Scientist: The target is an exonuclease domain-containing protein from Pseudoalteromonas: MRWKFPWFFKHGAARELWLDSELVVLDLELTGLDPTQHEIVSAAWVIIRRGRIVLAESRYLINRSVKSLAQSPVYHGIDDAQLAKGVDIKVIMREFAEALEGRVLVCHHTALDWAFIKKSFAALGIATRPNQMIDTLKIEKSRLLRQHQQVIQDQLRLPACRERYGLPDYQNHNALSDALATAELLLAQVNHLGSEKHVKLSALV

The starting nanobody, numbered sequentially, is: QVQLVESGGGLVQAGGSLRLSCAASGFTRFINMMAWYRQAPGKEREWVAAIFSDGGLPKYADSVKGRFTISRDNAKNTVYLQMNSLKPEDTAVYYCYVFSGGPYWGQGTQVTVSA

Structure prediction before any mutation:
Amino acid sequence: MRWKFPWFFKHGAARELWLDSELVVLDLELTGLDPTQHEIVSAAWVIIRRGRIVLAESRYLINRSVKSLAQSPVYHGIDDAQLAKGVDIKVIMREFAEALEGRVLVCHHTALDWAFIKKSFAALGIATRPNQMIDTLKIEKSRLLRQHQQVIQDQLRLPACRERYGLPDYQNHNALSDALATAELLLAQVNHLGSEKHVKLSALV
Amino acid sequence: QVQLVESGGGLVQAGGSLRLSCAASGFTRFINMMAWYRQAPGKEREWVAAIFSDGGLPKYADSVKGRFTISRDNAKNTVYLQMNSLKPEDTAVYYCYVFSGGPYWGQGTQVTVSA
Repeated sequence: MRWKFPWFFKHGAARELWLDSELVVLDLELTGLDPTQHEIVSAAWVIIRRGRIVLAESRYLINRSVKSLAQSPVYHGIDDAQLAKGVDIKVIMREFAEALEGRVLVCHHTALDWAFIKKSFAALGIATRPNQMIDTLKIEKSRLLRQHQQVIQDQLRLPACRERYGLPDYQNHNALSDALATAELLLAQVNHLGSEKHVKLSALV
Repeated sequence: QVQLVESGGGLVQAGGSLRLSCAASGFTRFINMMAWYRQAPGKEREWVAAIFSDGGLPKYADSVKGRFTISRDNAKNTVYLQMNSLKPEDTAVYYCYVFSGGPYWGQGTQVTVSA
């Protein structure tokens, strides 16, 4: 039996054009930044297929099972009444696992969001993993460093990154609008790198 | 060369209607989203409505929900904003916006709503 399936993904990703991969762009609203102590409040994702945002396949789900919002509504605006209308975390994770299957994961600061997802997947016995991971924050940091600029953390927040590409602000800052904002940022970053049809996936990983 | 041409602005009495259009041409990349923004004198430009290519899933600012309708003609790459029940507070320059690998803005069209 061959156990080299991850090996094939690695070699394929190094030569694959970004347009030949499907991407799932995820954003999470969290009660805090520590996956061991904090919870997912909401999750949203959008699909990118051949450079096109497929909004019809997007999802936005609120986690009814959150035990404590604490001070997090100041940042995401979800109160107890909205939580009560949500779904169980199990439903969210199983739907996201299905969306992630066979796709590249994209987030703004992917290590953070993946840490929360990975913990929830482990608790539910879900083995699904992304083919590759793209981090729009890391792409932008690399751009600024190539331009010989000192980079401070505030310059890498999603709104600041978007502003450098002339992208306008969304008034509603929920997980879905942030997932869309991240998807648009990625498309703008790809366009900045060169002709989109020639950009390799490895340039984004 | 990329062009965004807005039309349909003008002067209208409160309670009246206007229909804006924006014809997009010269784009070589897929147009993912088209939208309308507006800017009143002395105020910042604000989002009004947006429509995505794949789903036609319109989104609206709270101040215009139920009164304005965004639509698009994919064959003509033209986006429309039907504005009904207009109020003096809707007075602004209305800008067409297109996202296609980056942002593109029209020159704007004036809408004036008299009391």

Colleague: Every structure and binding outcome here comes from computation, not experiment.

Scientist: In the binder, Arg29 of CDR1 hydrogen-bonds to target Asn191, while Gly102 of CDR3 has no steady contact. How do R29N and G102R alter recognition?

Colleague: Predicted recognition improves, making this variant the reference, the design we build on and compare against. Both new residues only graze the target, but binder Tyr97 gains a hydrogen bond to target Glu184, and binder Phe99 reaches target Ala188. The benefit may be indirect, and neither replacement can take sole credit.

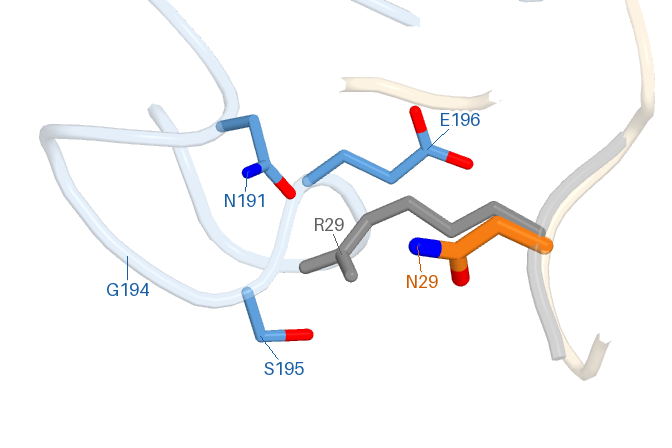
R29N near target Asn191 and Glu196, with the old side chain gray, the new orange and target residues blue. These views use one predicted model apiece and draw its polar contacts as dashes; the text follows the consensus of the predictions, so the two can differ.

Scientist: In CDR3, Gly101's backbone hydrogen-bonds to target Asn191, and Pro103 rests on target Gly166 and Leu167. What's the likely effect of G101D with P103T?

Colleague: A large predicted loss in binding. No reliable pose emerges. Perhaps a charged side chain fits poorly where glycine sat, but either replacement could be responsible.

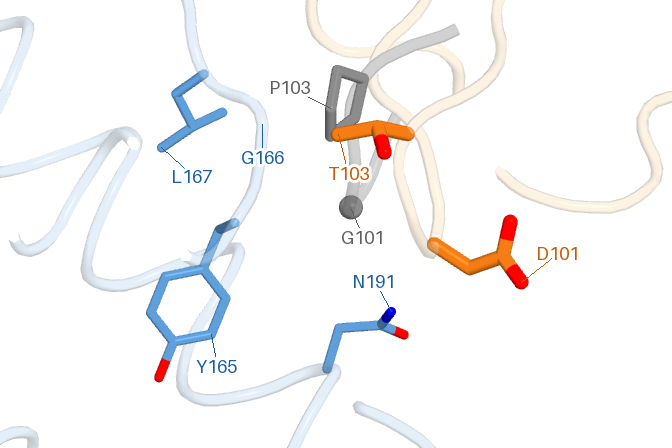
G101D and P103T with target Gly166, Leu167 and Asn191.

Scientist: Phe30 in CDR1 lies against target Arg52, and Leu57 in CDR2 brushes target Leu55. Up, down or flat for F30Y with L57I?

Colleague: Flat, by prediction, so the reference stays. Tyrosine offers the arginine a similar aromatic face, and isoleucine remains peripheral.

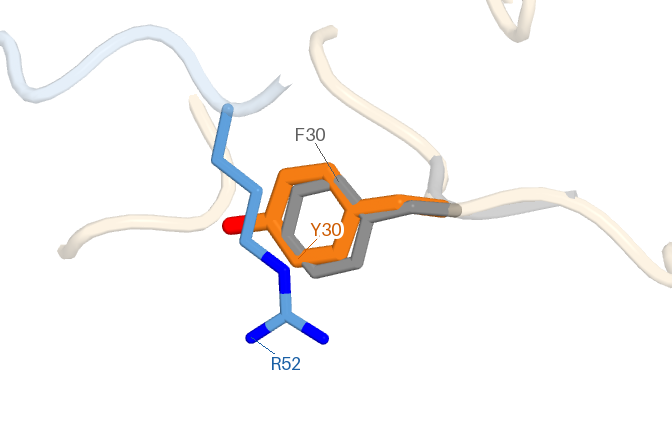
F30Y beside target Arg52.

Scientist: What would you anticipate from L57S, making that light contact with target Leu55 polar?

Colleague: Essentially no change in predicted binding. Serine also just skims that leucine, suggesting hydrophobic bulk matters little here.

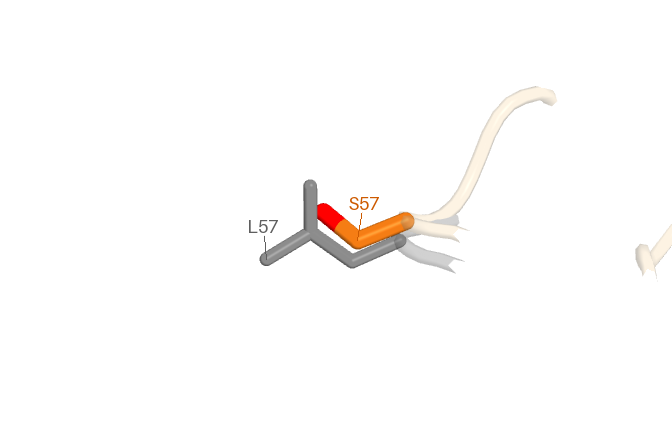
L57S, with no target residue near enough to draw.

Scientist: Gly56 in CDR2 grazes target Leu55 and Ala56. Is G56R predicted to strengthen or weaken binding?

Colleague: Neither. The arginine settles against target Ala56, but the contacts gained earlier with target Glu184 and Ala188 disappear, so gains and losses may cancel.

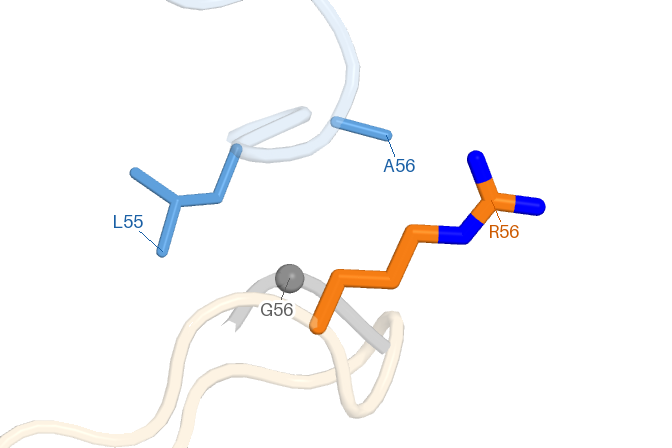
G56R with target Leu55 and Ala56.

Scientist: Phe99 in CDR3 nestles among target Leu167, Glu184, Leu187 and Ala188. How does F99H alter recognition?

Colleague: Predicted recognition worsens sharply, and the binder has no dependable placement. Histidine is smaller and more polar, probably a poor match for this largely hydrophobic patch.

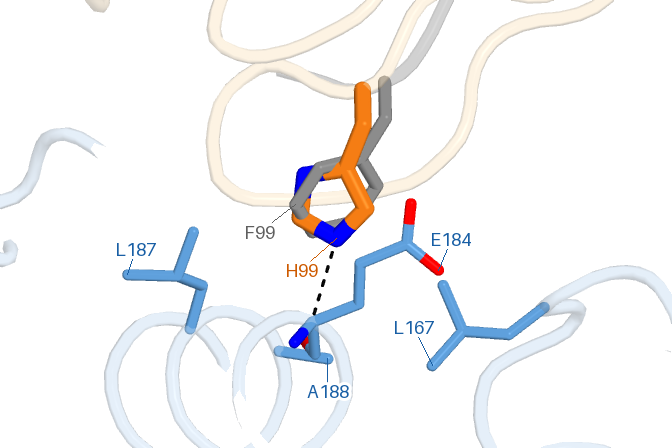
F99H among target Leu167, Glu184, Leu187 and Ala188.

Scientist: Binder Phe30 meets target Arg52, and Phe52 in CDR2 covers target Ile53, Leu55 and Leu180. What's the likely effect of F30W with F52L?

Colleague: A predicted loss in binding. Tryptophan keeps the arginine contact, but leucine retains only target Leu55. It seems too small to bridge the target's loop and helix as the ring does.

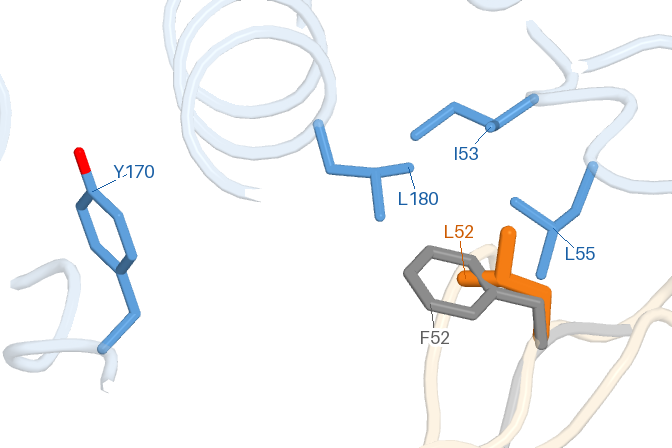
F52L with target Ile53, Leu55, Tyr170 and Leu180.

Scientist: And F52L alone, replacing that same bridging ring: up, down or flat?

Colleague: Far down, in the prediction. Target Ile53 and Leu180 again lose their partner, supporting a need for the ring. F30W apparently softened the loss, though the contacts don't show how.

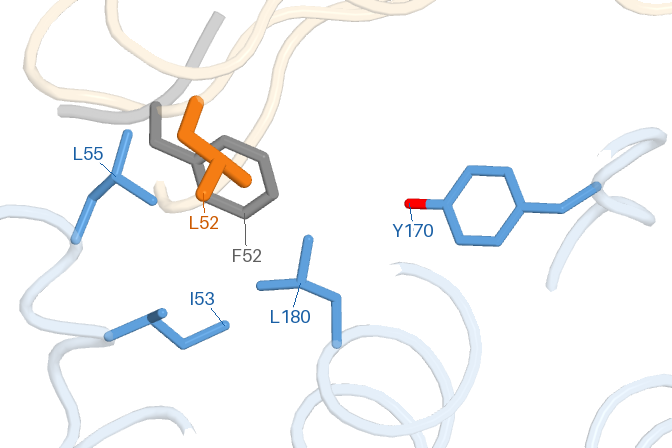
F52L alone, with target Ile53, Leu55, Tyr170 and Leu180.

Scientist: What would you anticipate from F30L with F99Y, changing the rings on target Arg52 and the patch around target Leu187?

Colleague: A steep decline in predicted binding, without a trustworthy pose. Tyrosine's hydroxyl may be hard to bury in that patch, although losing the ring at binder position 30 could also contribute.

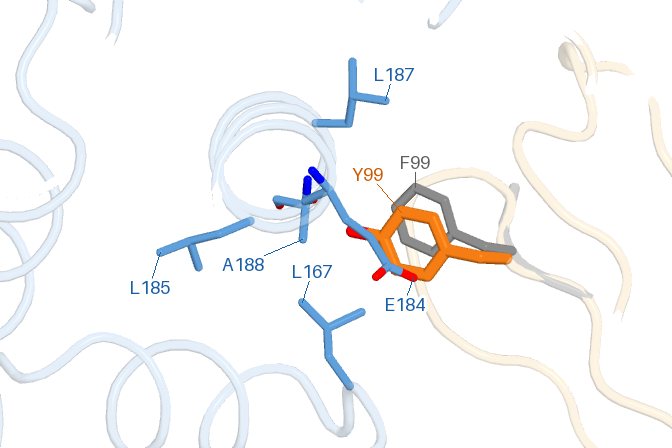
F99Y laid onto the earlier design's pose, with target Leu167, Glu184, Leu187 and Ala188.

Scientist: Tyr97 in CDR3 leans on target Pro168 and hydrogen-bonds to target Glu184, which binder Phe99 also touches. Should Y97W with F99E strengthen or weaken binding?

Colleague: They're predicted to weaken it greatly, leaving no credible pose. Glutamate would bring charge into a hydrophobic patch, beside another acid. That is a plausible cause, but tryptophan's share can't be separated.

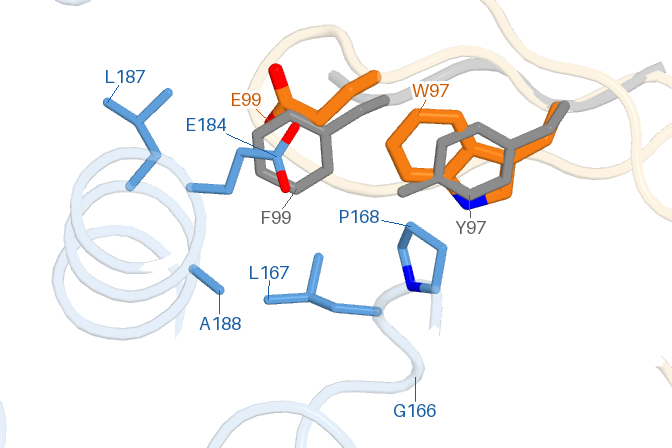
Y97W and F99E with target Leu167, Pro168, Glu184 and Leu187.

Scientist: Asp54 in CDR2 touches target Val54 and Leu55 and hydrogen-bonds to the target backbone at Leu55 and Ala56. How does D54G, together with F30H beside target Arg52, alter recognition?

Colleague: Predicted recognition is about unchanged, so the reference stands. Histidine still lies against the arginine. Glycine makes little contact, but neighbouring binder Gly55 forms a backbone-to-backbone hydrogen bond with target Leu55, possibly compensating.

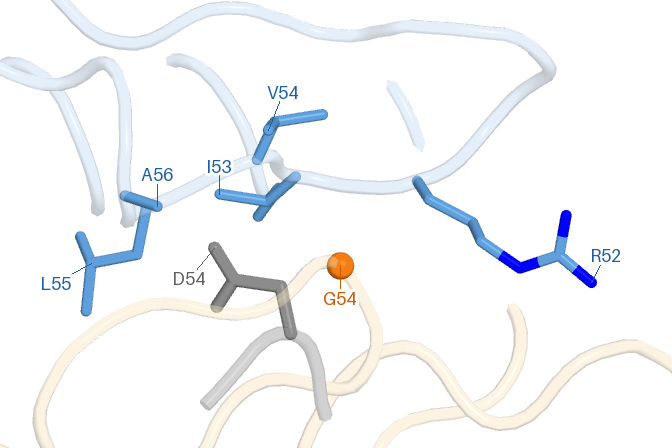
D54G beside the target stretch from Arg52 to Ala56.

Scientist: Asn32 in CDR1 hydrogen-bonds to the backbone of target Gly51 and Ile53, while Pro58 in CDR2 has no lasting contact. What's the likely effect of N32Q with P58I?

Colleague: A predicted gain in binding, and this becomes the reference. The longer glutamine keeps those bonds and reaches target Leu187, while isoleucine meets target Tyr170 and Leu180. The added packing plausibly outweighs contacts lost elsewhere, though neither replacement is tested alone.

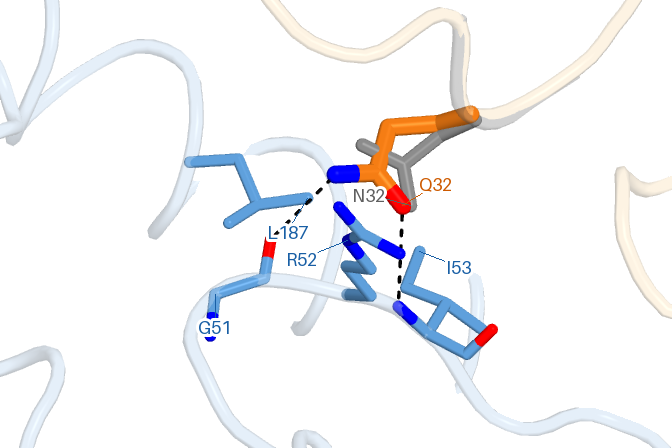
N32Q with target Gly51, Ile53 and Leu187.

Scientist: Binder Asp54 still bonds to the backbone of target Leu55 and Ala56. Up, down or flat for D54N?

Colleague: Predicted binding goes sharply down. Asparagine bonds to the backbone of target Ile53 instead, and binder Ile58 loses its packing. Swapping a hydrogen-bond acceptor for a donor may shift CDR2. Since glycine was tolerated earlier, the charge itself doesn't seem essential.

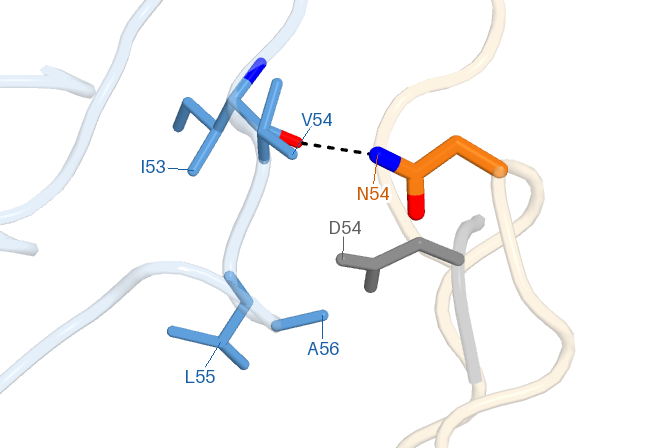
D54N with target Ile53, Val54, Leu55 and Ala56.

Scientist: Binder Phe30 sits on target Arg52, and binder Gly101's backbone bonds to target Asn191. What would you anticipate from F30R with G101S?

Colleague: A large decline in predicted binding. Serine still bonds to that asparagine, and the new arginine bonds to the backbone of target Arg50, but lies close to the like-charged target Arg52. Repulsion is plausible, though both variants replacing binder Gly101 fare badly, so serine may matter too.

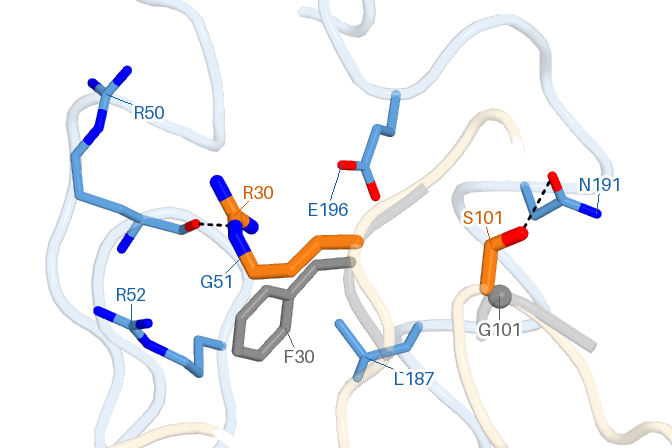
F30R and G101S with target Arg50, Arg52 and Asn191.

Scientist: Pro103 in CDR3 contacts target Gly166 and Leu167. Is P103V predicted to strengthen or weaken binding?

Colleague: Predicted to strengthen it, and it joins the reference. Valine touches only target Gly166, but binder Met33 and Trp47 now reach target Pro168, with the tryptophan also meeting target Tyr170. Meanwhile, binder Asp54 loses most of its hold. Removing proline's constraint may let the binder settle differently against the target's Pro168 loop.

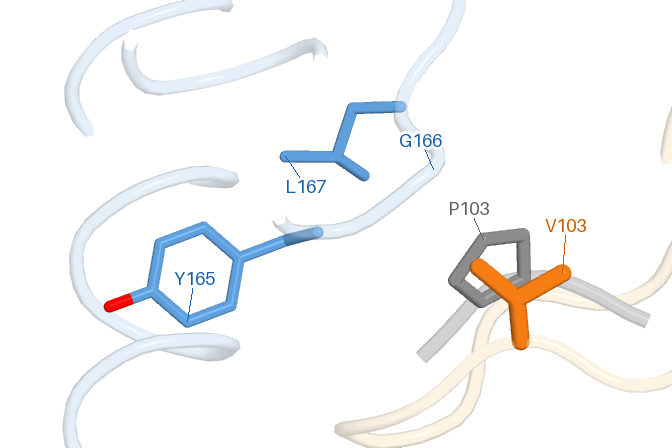
P103V with target Tyr165, Gly166 and Leu167.

Scientist: Binder Asp54 now only brushes target Leu55. How does D54N alter recognition in this setting?

Colleague: Predicted recognition is essentially unchanged, and aspartate stays. Asparagine skims target Ile53 and Leu55, and binder Lys59 loses a hydrogen bond to target Ser177. The previously costly replacement is probably tolerated because this position is now hardly engaged.

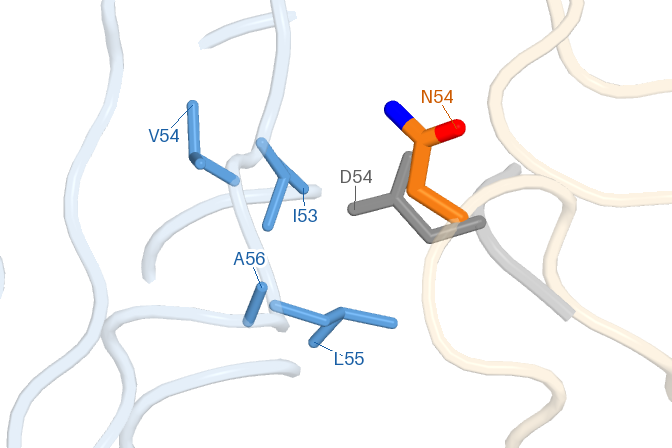
D54N beside the target stretch from Ile53 to Ala56.

Scientist: Which design comes out best overall?

Colleague: The one carrying R29N, N32Q, P58I, G102R and P103V, predicted to bind far better than the start, with a confidently modelled interface: QVQLVESGGGLVQAGGSLRLSCAASGFTNFIQMMAWYRQAPGKEREWVAAIFSDGGLIKYADSVKGRFTISRDNAKNTVYLQMNSLKPEDTAVYYCYVFSGRVYWGQGTQVTVSA

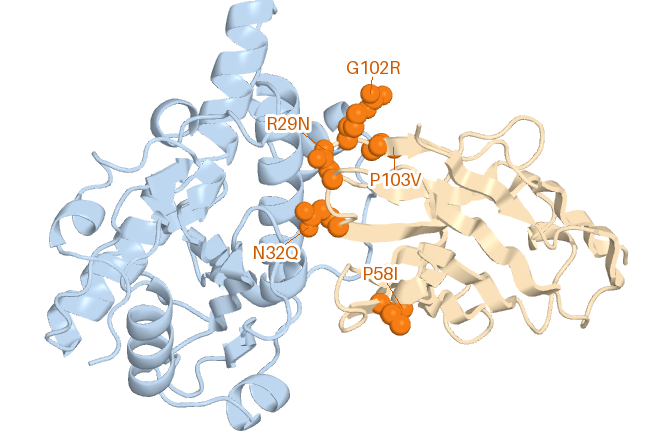
The final complex, with the target pale blue, the binder pale orange and side chains differing from the start as orange spheres.

Scientist: So what does this target want from a binder?

Colleague: The predictions favor phenylalanine at binder positions 99 and 52, the first on the patch around target Leu167 and Leu187, the second spanning target Leu55 and Leu180. Binder Met33, Tyr37, Trp47 and Tyr97 surround target Pro168 with hydrophobic and aromatic surfaces, and valine is preferred to proline at binder position 103. Glutamine at 32, bonding to the target backbone, is favored as a pair with isoleucine at 58, as is asparagine at 29 with arginine at 102.

Binder position 30 accepts several rings against target Arg52, and positions 56 and 57 look permissive. The predictions argue against polar or charged replacements at 99 and a smaller side chain at 52, and less certainly against positive charge at 30 or replacing Gly101. Asparagine at 54 is best avoided while the aspartate there grips the target backbone.